# Side-chain replacements in a nanobody designed against a bacterial TIR domain-containing protein

Target, a TIR domain-containing protein from Gammaproteobacteria: MKVFLSYTIRDGLINKNLLQLLDGEISRECDIYIDLLHNRSATPQDEVIKQLVSSDMLIQITTPSIDDSGWASLEANLAAEQKIKTCFVEYFHSNPNQLIIDLVQIIKSSNATRQNALICSSA

Starting nanobody (VHH): EVQLVESGGGQVETGGSLRLSCQASGSGFSRYTMAWFRQRPGKEREFVATIDAFDYETTYGSSVKGRFTISRDNAKSTVYLQMNSLKPEDTAVYYCYAVRKLTSSWGQGTQVTVSS

Here is the predicted structure of the unmutated complex.
């Protein structure tokens, strides 16, 4: 199962160190794509779109500034249009362990299918 | 939600220029991130350019970078695509796209044809 991780760094809650931690913990469960860590392309926006449309699932981490990220909004809307399963996980306080638990739970409980994707909730 | 209407398409010779416009109606245009996509004959829709709502940061697809420029005018609720040094492979239907949170809208598209 390939999972596209969607996020913003605008509010300072998500940074490279956190993303490296998520990569290490979540890669045991799925093929995770994290743009800041895995995008080596000279044309990074083209690569982001390519990785998104080839994913089985998108998970967006909802932080206070997520709605101010035009690119994160574009990712979520394009995933829904492509019928890629789209899930949201809240991260409003710096609690990385709870974020990992929530991500693992969504990935394990999700039926990664190539049928129609549904928007899911982390609640 | 906004409604989007593109204009400015047409036929132009290789090396020429065109400026596309996308007029938005409805409220809240200044809060939408705007983008252009295109669909070339027999190809999937592909990303062309974005302009962010808040900091106006622009990004471009690799095939158009350095030749195309996206801009916006919030007072006129309009986004533009200036297309320079046009090539036959730029022939496509160009779509305006608006996105905010989980709301998005597509325009109907405008045809650009670049002749050899």
């Amino acid at each position: 199962m390939k999972v596209f991780l969607s996020y913003t760094i605008r509010d300072g809650l998500i940074n490279k160190n956190l993303l490296q931690l998520l990569d290490g913990e979540i890669s045991r469960e799925c093929d995770i794509y994290i743009d800041l860590l895995h995008n080596r392309s000279a044309t990074p926006q083209d690569e982001v779109i390519k990785q998104l449309v080839s994913s089985d699932m998108l998970i967006q981490i909802t932080t206070p500034s997520i709605d101010d990220s035009g690119w994160a909004s574009l990712e979520a809307n394009l995933a829904a249009e492509q019928k890629i399963k789209t899930c949201f996980v809240e991260y409003f306080h710096s609690n990385p362990n709870q974020l990992i638990i929530d991500l693992v739970q969504i990935i394990k409980s999700s039926n990664a299918t190539r049928q129609n994707a549904l928007i899911c909730s982390s609640a | 939600e906004v409604q989007l209407v593109e204009s400015g398409g047409g036929q132009v010779e290789t090396g020429g220029s065109l400026r596309l416009s996308c007029q938005a109606s409805g409220s809240g245009f200044s809060r939408y991130t705007m983008a252009w996509f295109r669909q070339r004959p027999g190809k999937e829709r592909e990303f062309v350019a974005t302009i962010d709502a808040f900091d106006y940061e622009t990004t471009y697809g690799s095939s158009v970078k350095g030749r195309f420029t996206i801009s916006r005018d919030n007072a006129k609720s309009t986004v533009y695509l200036q297309m320079n040094s046009l090539k036959p492979e730029d022939t496509a239907v160009y779509y305006c796209y608006a996105v905010r949170k989980l709301t998005s809208s597509w325009g109907q598209g405008t045809q650009v044809t670049v002749s050899s």

The site is largely helical. Target Gly70, Trp71, Leu74 and Leu78 offer nonpolar surface, accompanied by polar Gln45, Ser73 and Asn77 and charged Arg10, Asp46, Asp67 and Glu81. The nanobody meets it with all three CDR loops and part of its framework.

All structures and binding effects described here are computed, and none is measured. Each variant is compared with the template, the best design so far. Numbering is sequential along each chain and follows no antibody scheme.

## 1. Val99→Asn

Predicted affinity falls sharply with Val99→Asn in CDR3. Valine rests against target Ser73, Leu74 and Asn77, whereas the variant cannot be placed reliably on the target. A polar amide is probably costly to bury against this stretch of helix.

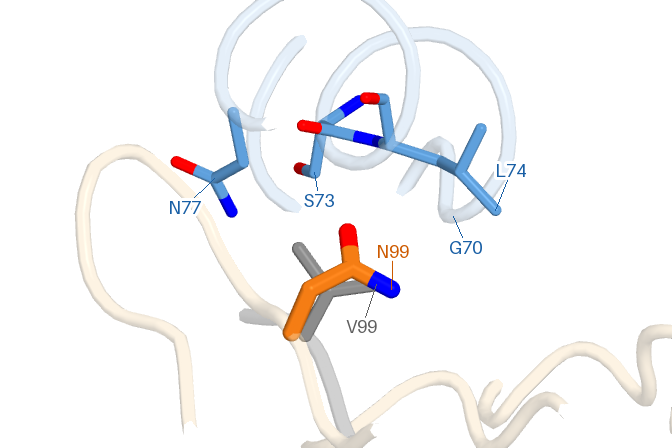
Val99→Asn, with the old side chain gray, the new one orange, and target Gly70, Ser73, Leu74 and Asn77 blue. Each close-up shows one of several predicted models, with close polar atoms joined by dashes; the text goes by what most predictions agree on, which may be fewer bonds.

## 2. Leu102→Tyr

The CDR3 variant Leu102→Tyr is predicted to bind worse. Both side chains lie against target Phe88, on a strand, so the contacts do not explain the loss. The larger, more rigid ring may fit less comfortably.

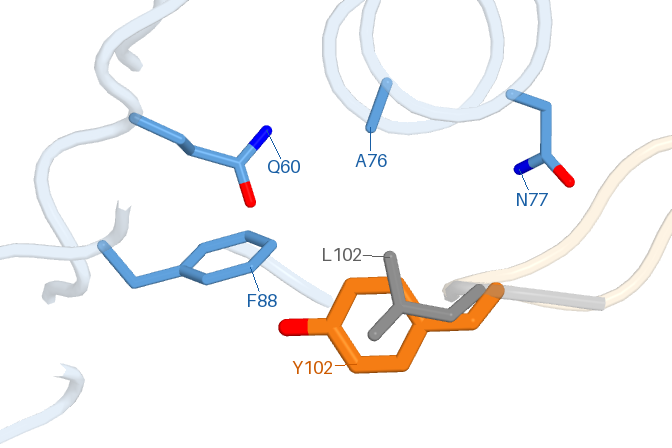
Leu102→Tyr beside target Gln60, Ala76, Asn77 and Phe88.

## 3. Asp55→Ser

Asp55→Ser in CDR2 leaves predicted affinity about the same. Aspartate forms a salt bridge with target Arg10, which serine hardly reaches. That bridge seems dispensable, perhaps because binder Asp52 also pairs with the arginine. The template keeps Asp55.

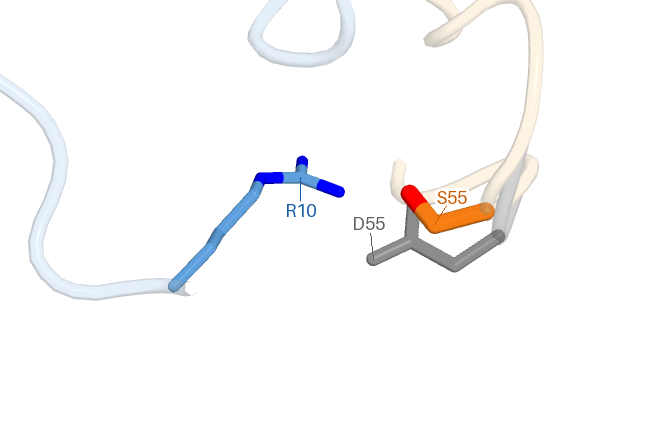
Asp55→Ser near target Arg10.

## 4. Ser104→Gly

With Ser104→Gly in CDR3, predicted affinity falls. Serine sits against target Asn77 and hydrogen-bonds to it, while glycine offers only a backbone bond. A new hydrogen bond from binder Tyr97 to target Glu81 apparently fails to make up for the missing side chain.

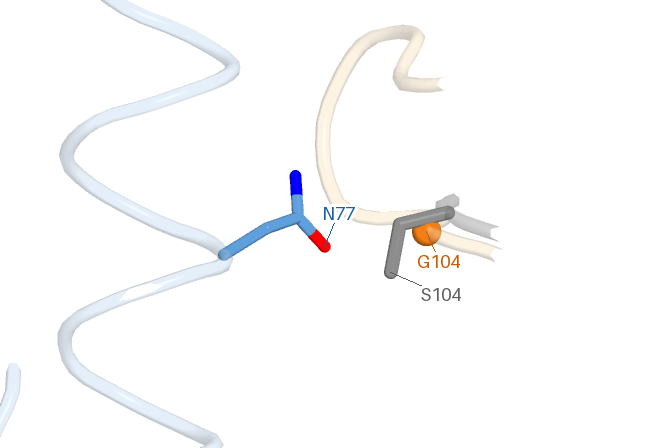
Ser104→Gly next to target Asn77.

## 5. Asp52→Glu

Predicted affinity rises with Asp52→Glu in CDR2, and this variant becomes the template. Aspartate makes a salt bridge with target Arg10 and a hydrogen bond to the backbone of target Gly70. Glutamate gives up the bridge, but bonds to the backbones of both Gly70 and Trp71 and settles against Gly70. Its extra methylene plausibly brings the carboxylate closer to the start of the helix, where backbone amides typically lack partners.

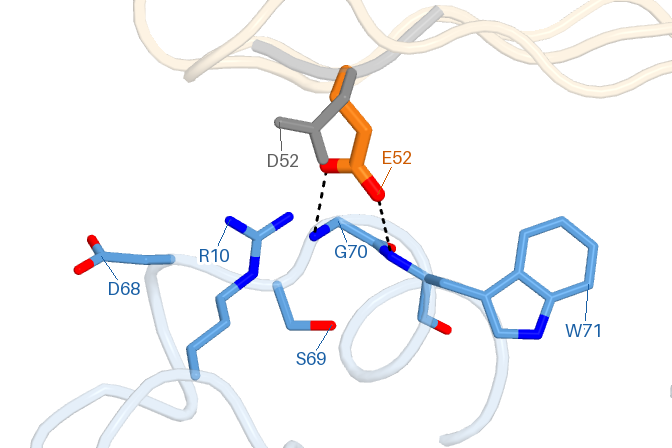
Asp52→Glu among target Arg10, Asp68, Ser69, Gly70 and Trp71.

## 6. Ser104→Thr

The Ser104→Thr variant is predicted to bind far worse. Serine fits against target Asn77 with a hydrogen bond, but threonine yields no dependable model of the complex. Since the hydroxyl is retained, crowding by the added methyl group is a possible cause.

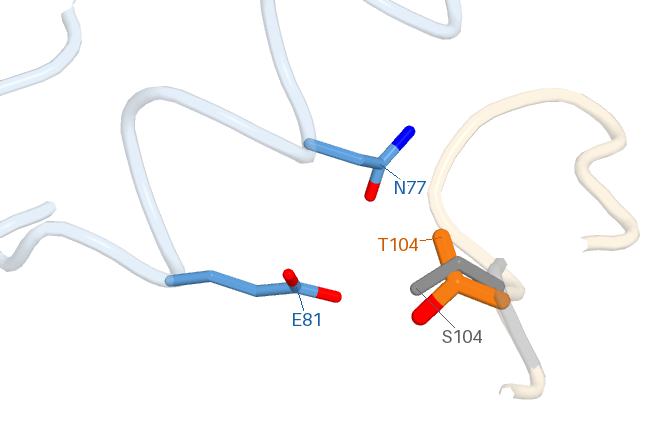
Ser104→Thr with target Asn77 and Glu81.

## 7. Arg100→Lys

Predicted affinity is essentially unchanged by Arg100→Lys in CDR3. Either residue only grazes target Ser73, and both are positively charged, so the target probably sees little difference. Arg100 stays in the template.

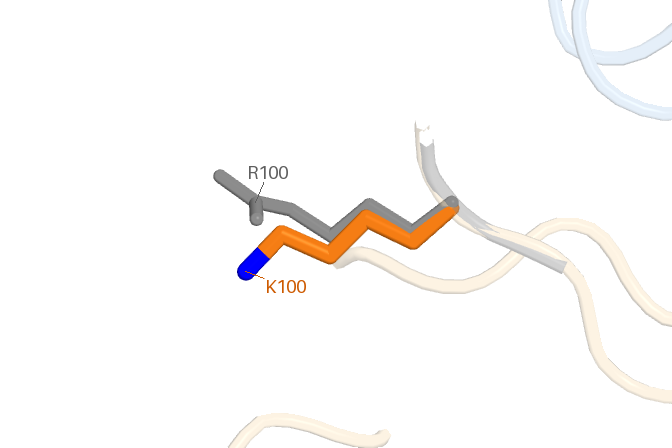
Arg100→Lys, with no target residue near enough to be drawn.

## 8. Lys101→Leu

Lys101→Leu in CDR3 lowers predicted affinity. Both residues lean on target Asp67 and make backbone hydrogen bonds to target Ser73 and Asn77, so the contacts leave the result unexplained. Leucine may be a poorer neighbor for the acidic aspartate.

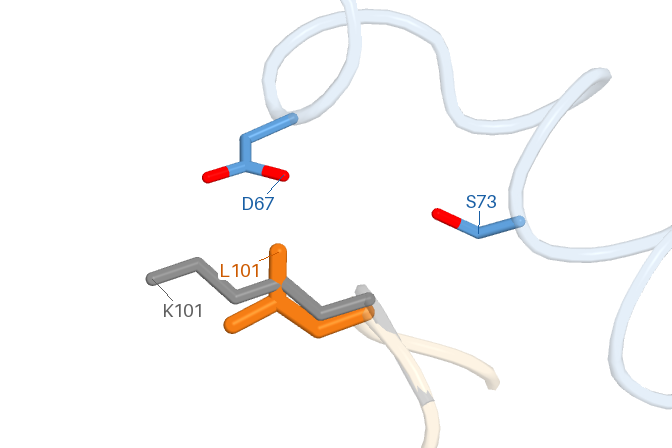
Lys101→Leu beside target Asp67 and Ser73.

## 9. Ser104→Asn

With Ser104→Asn, the nanobody is predicted to bind worse. Asparagine preserves both the hydrogen bond and the close contact with target Asn77, but binder Tyr97 comes away from target Leu78. Accommodating the larger side chain may disturb neighboring packing.

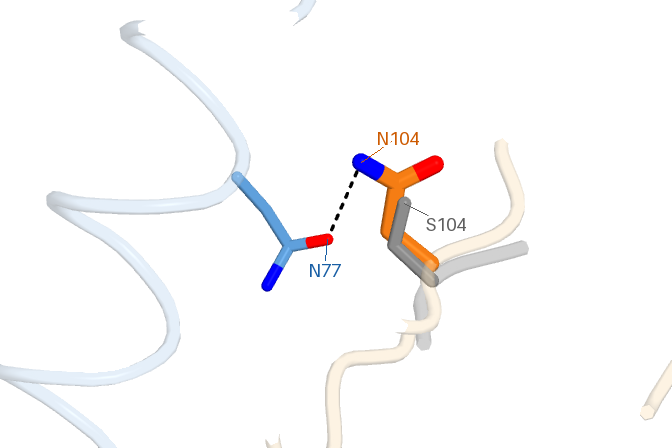
Ser104→Asn next to target Asn77.

## 10. Thr50→Asp

Predicted affinity falls steeply with Thr50→Asp in CDR2. Threonine lies against target Trp71, and the variant has no trustworthy binding geometry. A carboxylate beside the indole ring would probably shed water without gaining a compensating partner.

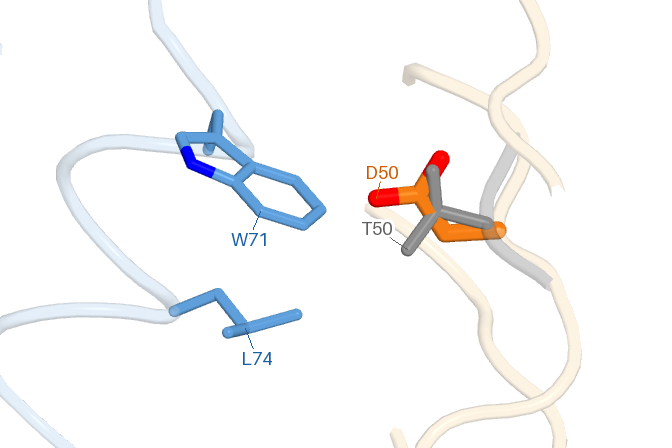
Thr50→Asp, laid onto the template's pose, with target Trp71 and Leu74.

## 11. Lys101→Gly

The Lys101→Gly variant is predicted to bind better and becomes the template, retaining Glu52. Glycine loses the contact with target Asp67 but keeps the backbone hydrogen bonds to target Ser73 and Asn77.

Elsewhere, binder Arg100 now meets target Asp67, binder Phe54 meets target Asp68, and binder Glu52 gains a salt bridge with target Arg10. In exchange, target Trp71 loses its contact with binder Thr50 and its backbone bond to Glu52, and binder Tyr97 eases off target Leu78. Glycine's flexibility may let the loop settle in a way that lysine and leucine do not allow.

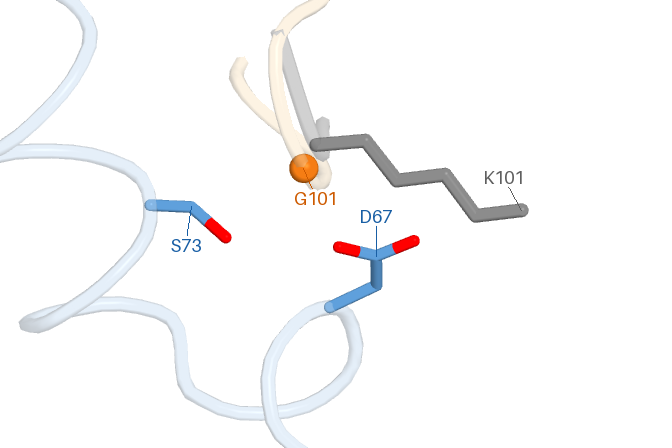
Lys101→Gly beside target Asp67 and Ser73.

## 12. Phe54→Ile

Phe54→Ile in CDR2 makes little difference to predicted affinity. Both side chains rest on target Asp68, suggesting that this contact does not need an aromatic ring. The template retains Phe54.

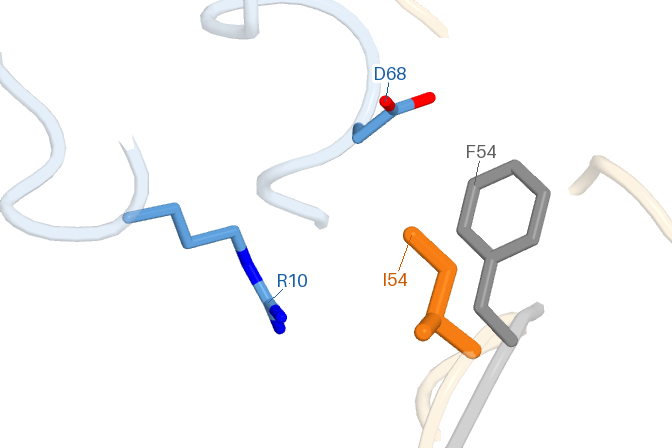
Phe54→Ile near target Arg10 and Asp68.

## 13. Val99→Ala

Val99→Ala brings a large fall in predicted affinity. Valine spans target Ser73, Leu74 and Asn77, whereas alanine reaches only Ser73. Together with the asparagine variant, this suggests that the position needs both nonpolar character and enough bulk to cover the helix surface.

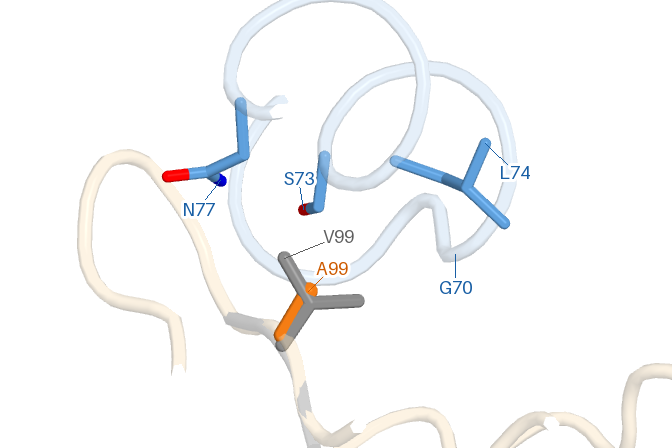
Val99→Ala with target Gly70, Ser73, Leu74 and Asn77.

## 14. Arg100→Phe

The Arg100→Phe variant is predicted to bind worse. In this template, arginine lies along target Asp67 and forms a salt bridge with target Asp68. Phenylalanine keeps only the Asp67 contact. The acidic pair seems to prefer a positive neighbor, consistent with the earlier tolerance of lysine.

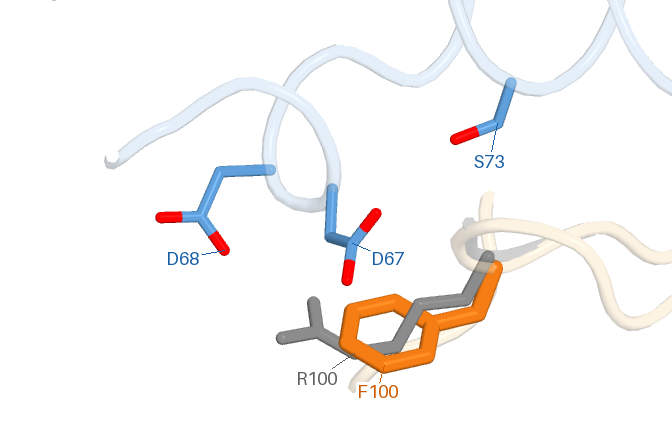
Arg100→Phe beside target Asp67, Asp68 and Ser73.

## 15. Glu52→Ile

Predicted affinity falls greatly with Glu52→Ile. Isoleucine touches target Gly70 and Trp71 but cannot reproduce glutamate's salt bridge to target Arg10 or its bond to the Gly70 backbone. Binder Thr33 also leaves Gly70, binder Phe47 trades Trp71 for target Ile49, and binder Ser62 loses its backbone bond to target Asp46. The carboxylate may therefore help position this whole side of the interface.

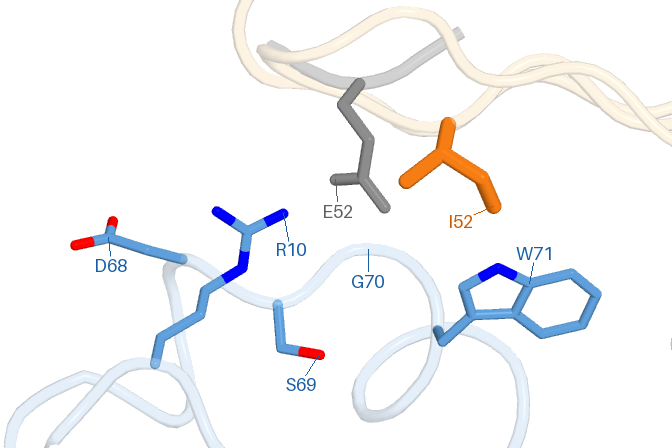
Glu52→Ile among target Arg10, Asp68, Ser69, Gly70 and Trp71.

## 16. Ser104→Thr

On the Gly101 template, Ser104→Thr is again predicted to bind far worse. Threonine still touches target Asn77 but lacks serine's hydrogen bond. Binder Val99 separates from Asn77, and binder Trp106 no longer rests against target Glu81.

Binder Phe47 gains contact with target Ile49, and binder Thr50 and Glu52 recover their interactions with target Trp71, apparently without offsetting these losses. The branched side chain probably fits poorly against the helix.

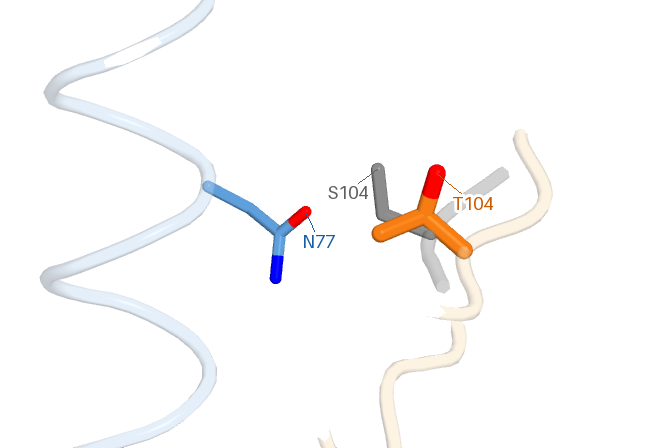
Ser104→Thr next to target Asn77.

## 17. Tyr97→Asn

With Tyr97→Asn in CDR3, predicted affinity falls sharply. The template's tyrosine only brushes target Leu74, Asn77 and Leu78, yet the variant cannot be positioned with confidence. Such light contacts do not explain the loss, though the ring may support CDR3 or shield the leucines from water.

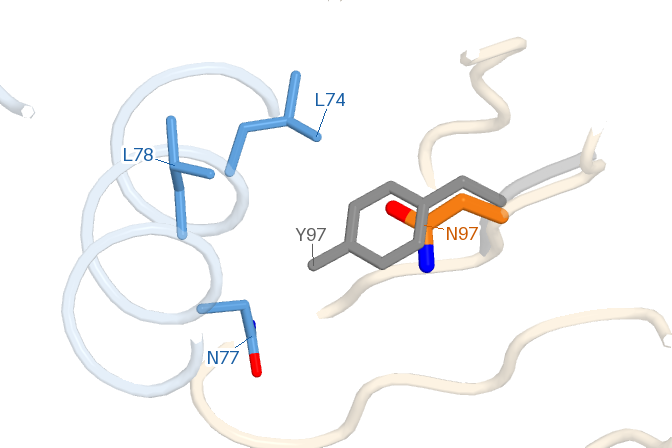
Tyr97→Asn facing target Leu74, Asn77 and Leu78.

## 18. Tyr97→Lys

The Tyr97→Lys variant is predicted to bind much worse. No reliable complex emerges to compare with tyrosine's glancing contacts on target Leu74, Asn77 and Leu78. Neither a short amide nor a long, charged chain seems able to replace the ring beside this mostly nonpolar patch.

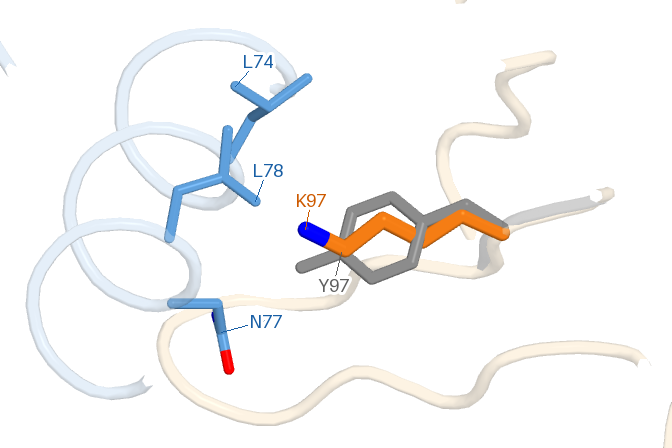
Tyr97→Lys, laid onto the template's pose, with target Leu74, Asn77 and Leu78.

## Final design

The best design overall is variant 11, which carries Asp52→Glu and Lys101→Gly and is predicted to bind far better than the starting nanobody. Confidence in its modelled interface is moderate.

Final sequence: EVQLVESGGGQVETGGSLRLSCQASGSGFSRYTMAWFRQRPGKEREFVATIEAFDYETTYGSSVKGRFTISRDNAKSTVYLQMNSLKPEDTAVYYCYAVRGLTSSWGQGTQVTVSS

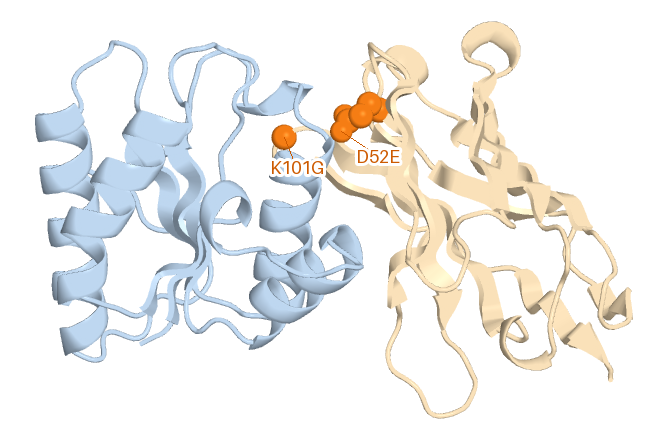
The whole final complex, with the target pale blue, the binder pale orange, and the Asp52→Glu and Lys101→Gly replacements as orange spheres.

## What this target wants from a binder

Along the target helix from Ser73 to Leu78, the predictions favor a closely fitting CDR3: an aromatic ring at binder position 97, valine's nonpolar bulk at 99, and serine's small, unbranched hydroxyl side chain at 104. Glycine is preferred at 101, where the backbone supplies the hydrogen bonds, and leucine over tyrosine at 102.

In CDR2, they favor a carboxylate at 52, preferably glutamate, to reach the target's Gly70 backbone and Arg10. A positive side chain at binder position 100 suits target Asp67 and Asp68. Binder positions 54 and 55 tolerate isoleucine and serine, respectively. Framework residues Phe37, Phe47, Ser62 and Trp106 also touch the target, but their preferences are untested.

The largest predicted losses, and so the changes to avoid, come from placing aspartate at 50, making 52 hydrophobic, exchanging the ring at 97 for a polar or charged chain, making 99 smaller or polar, and adding a branch at 104.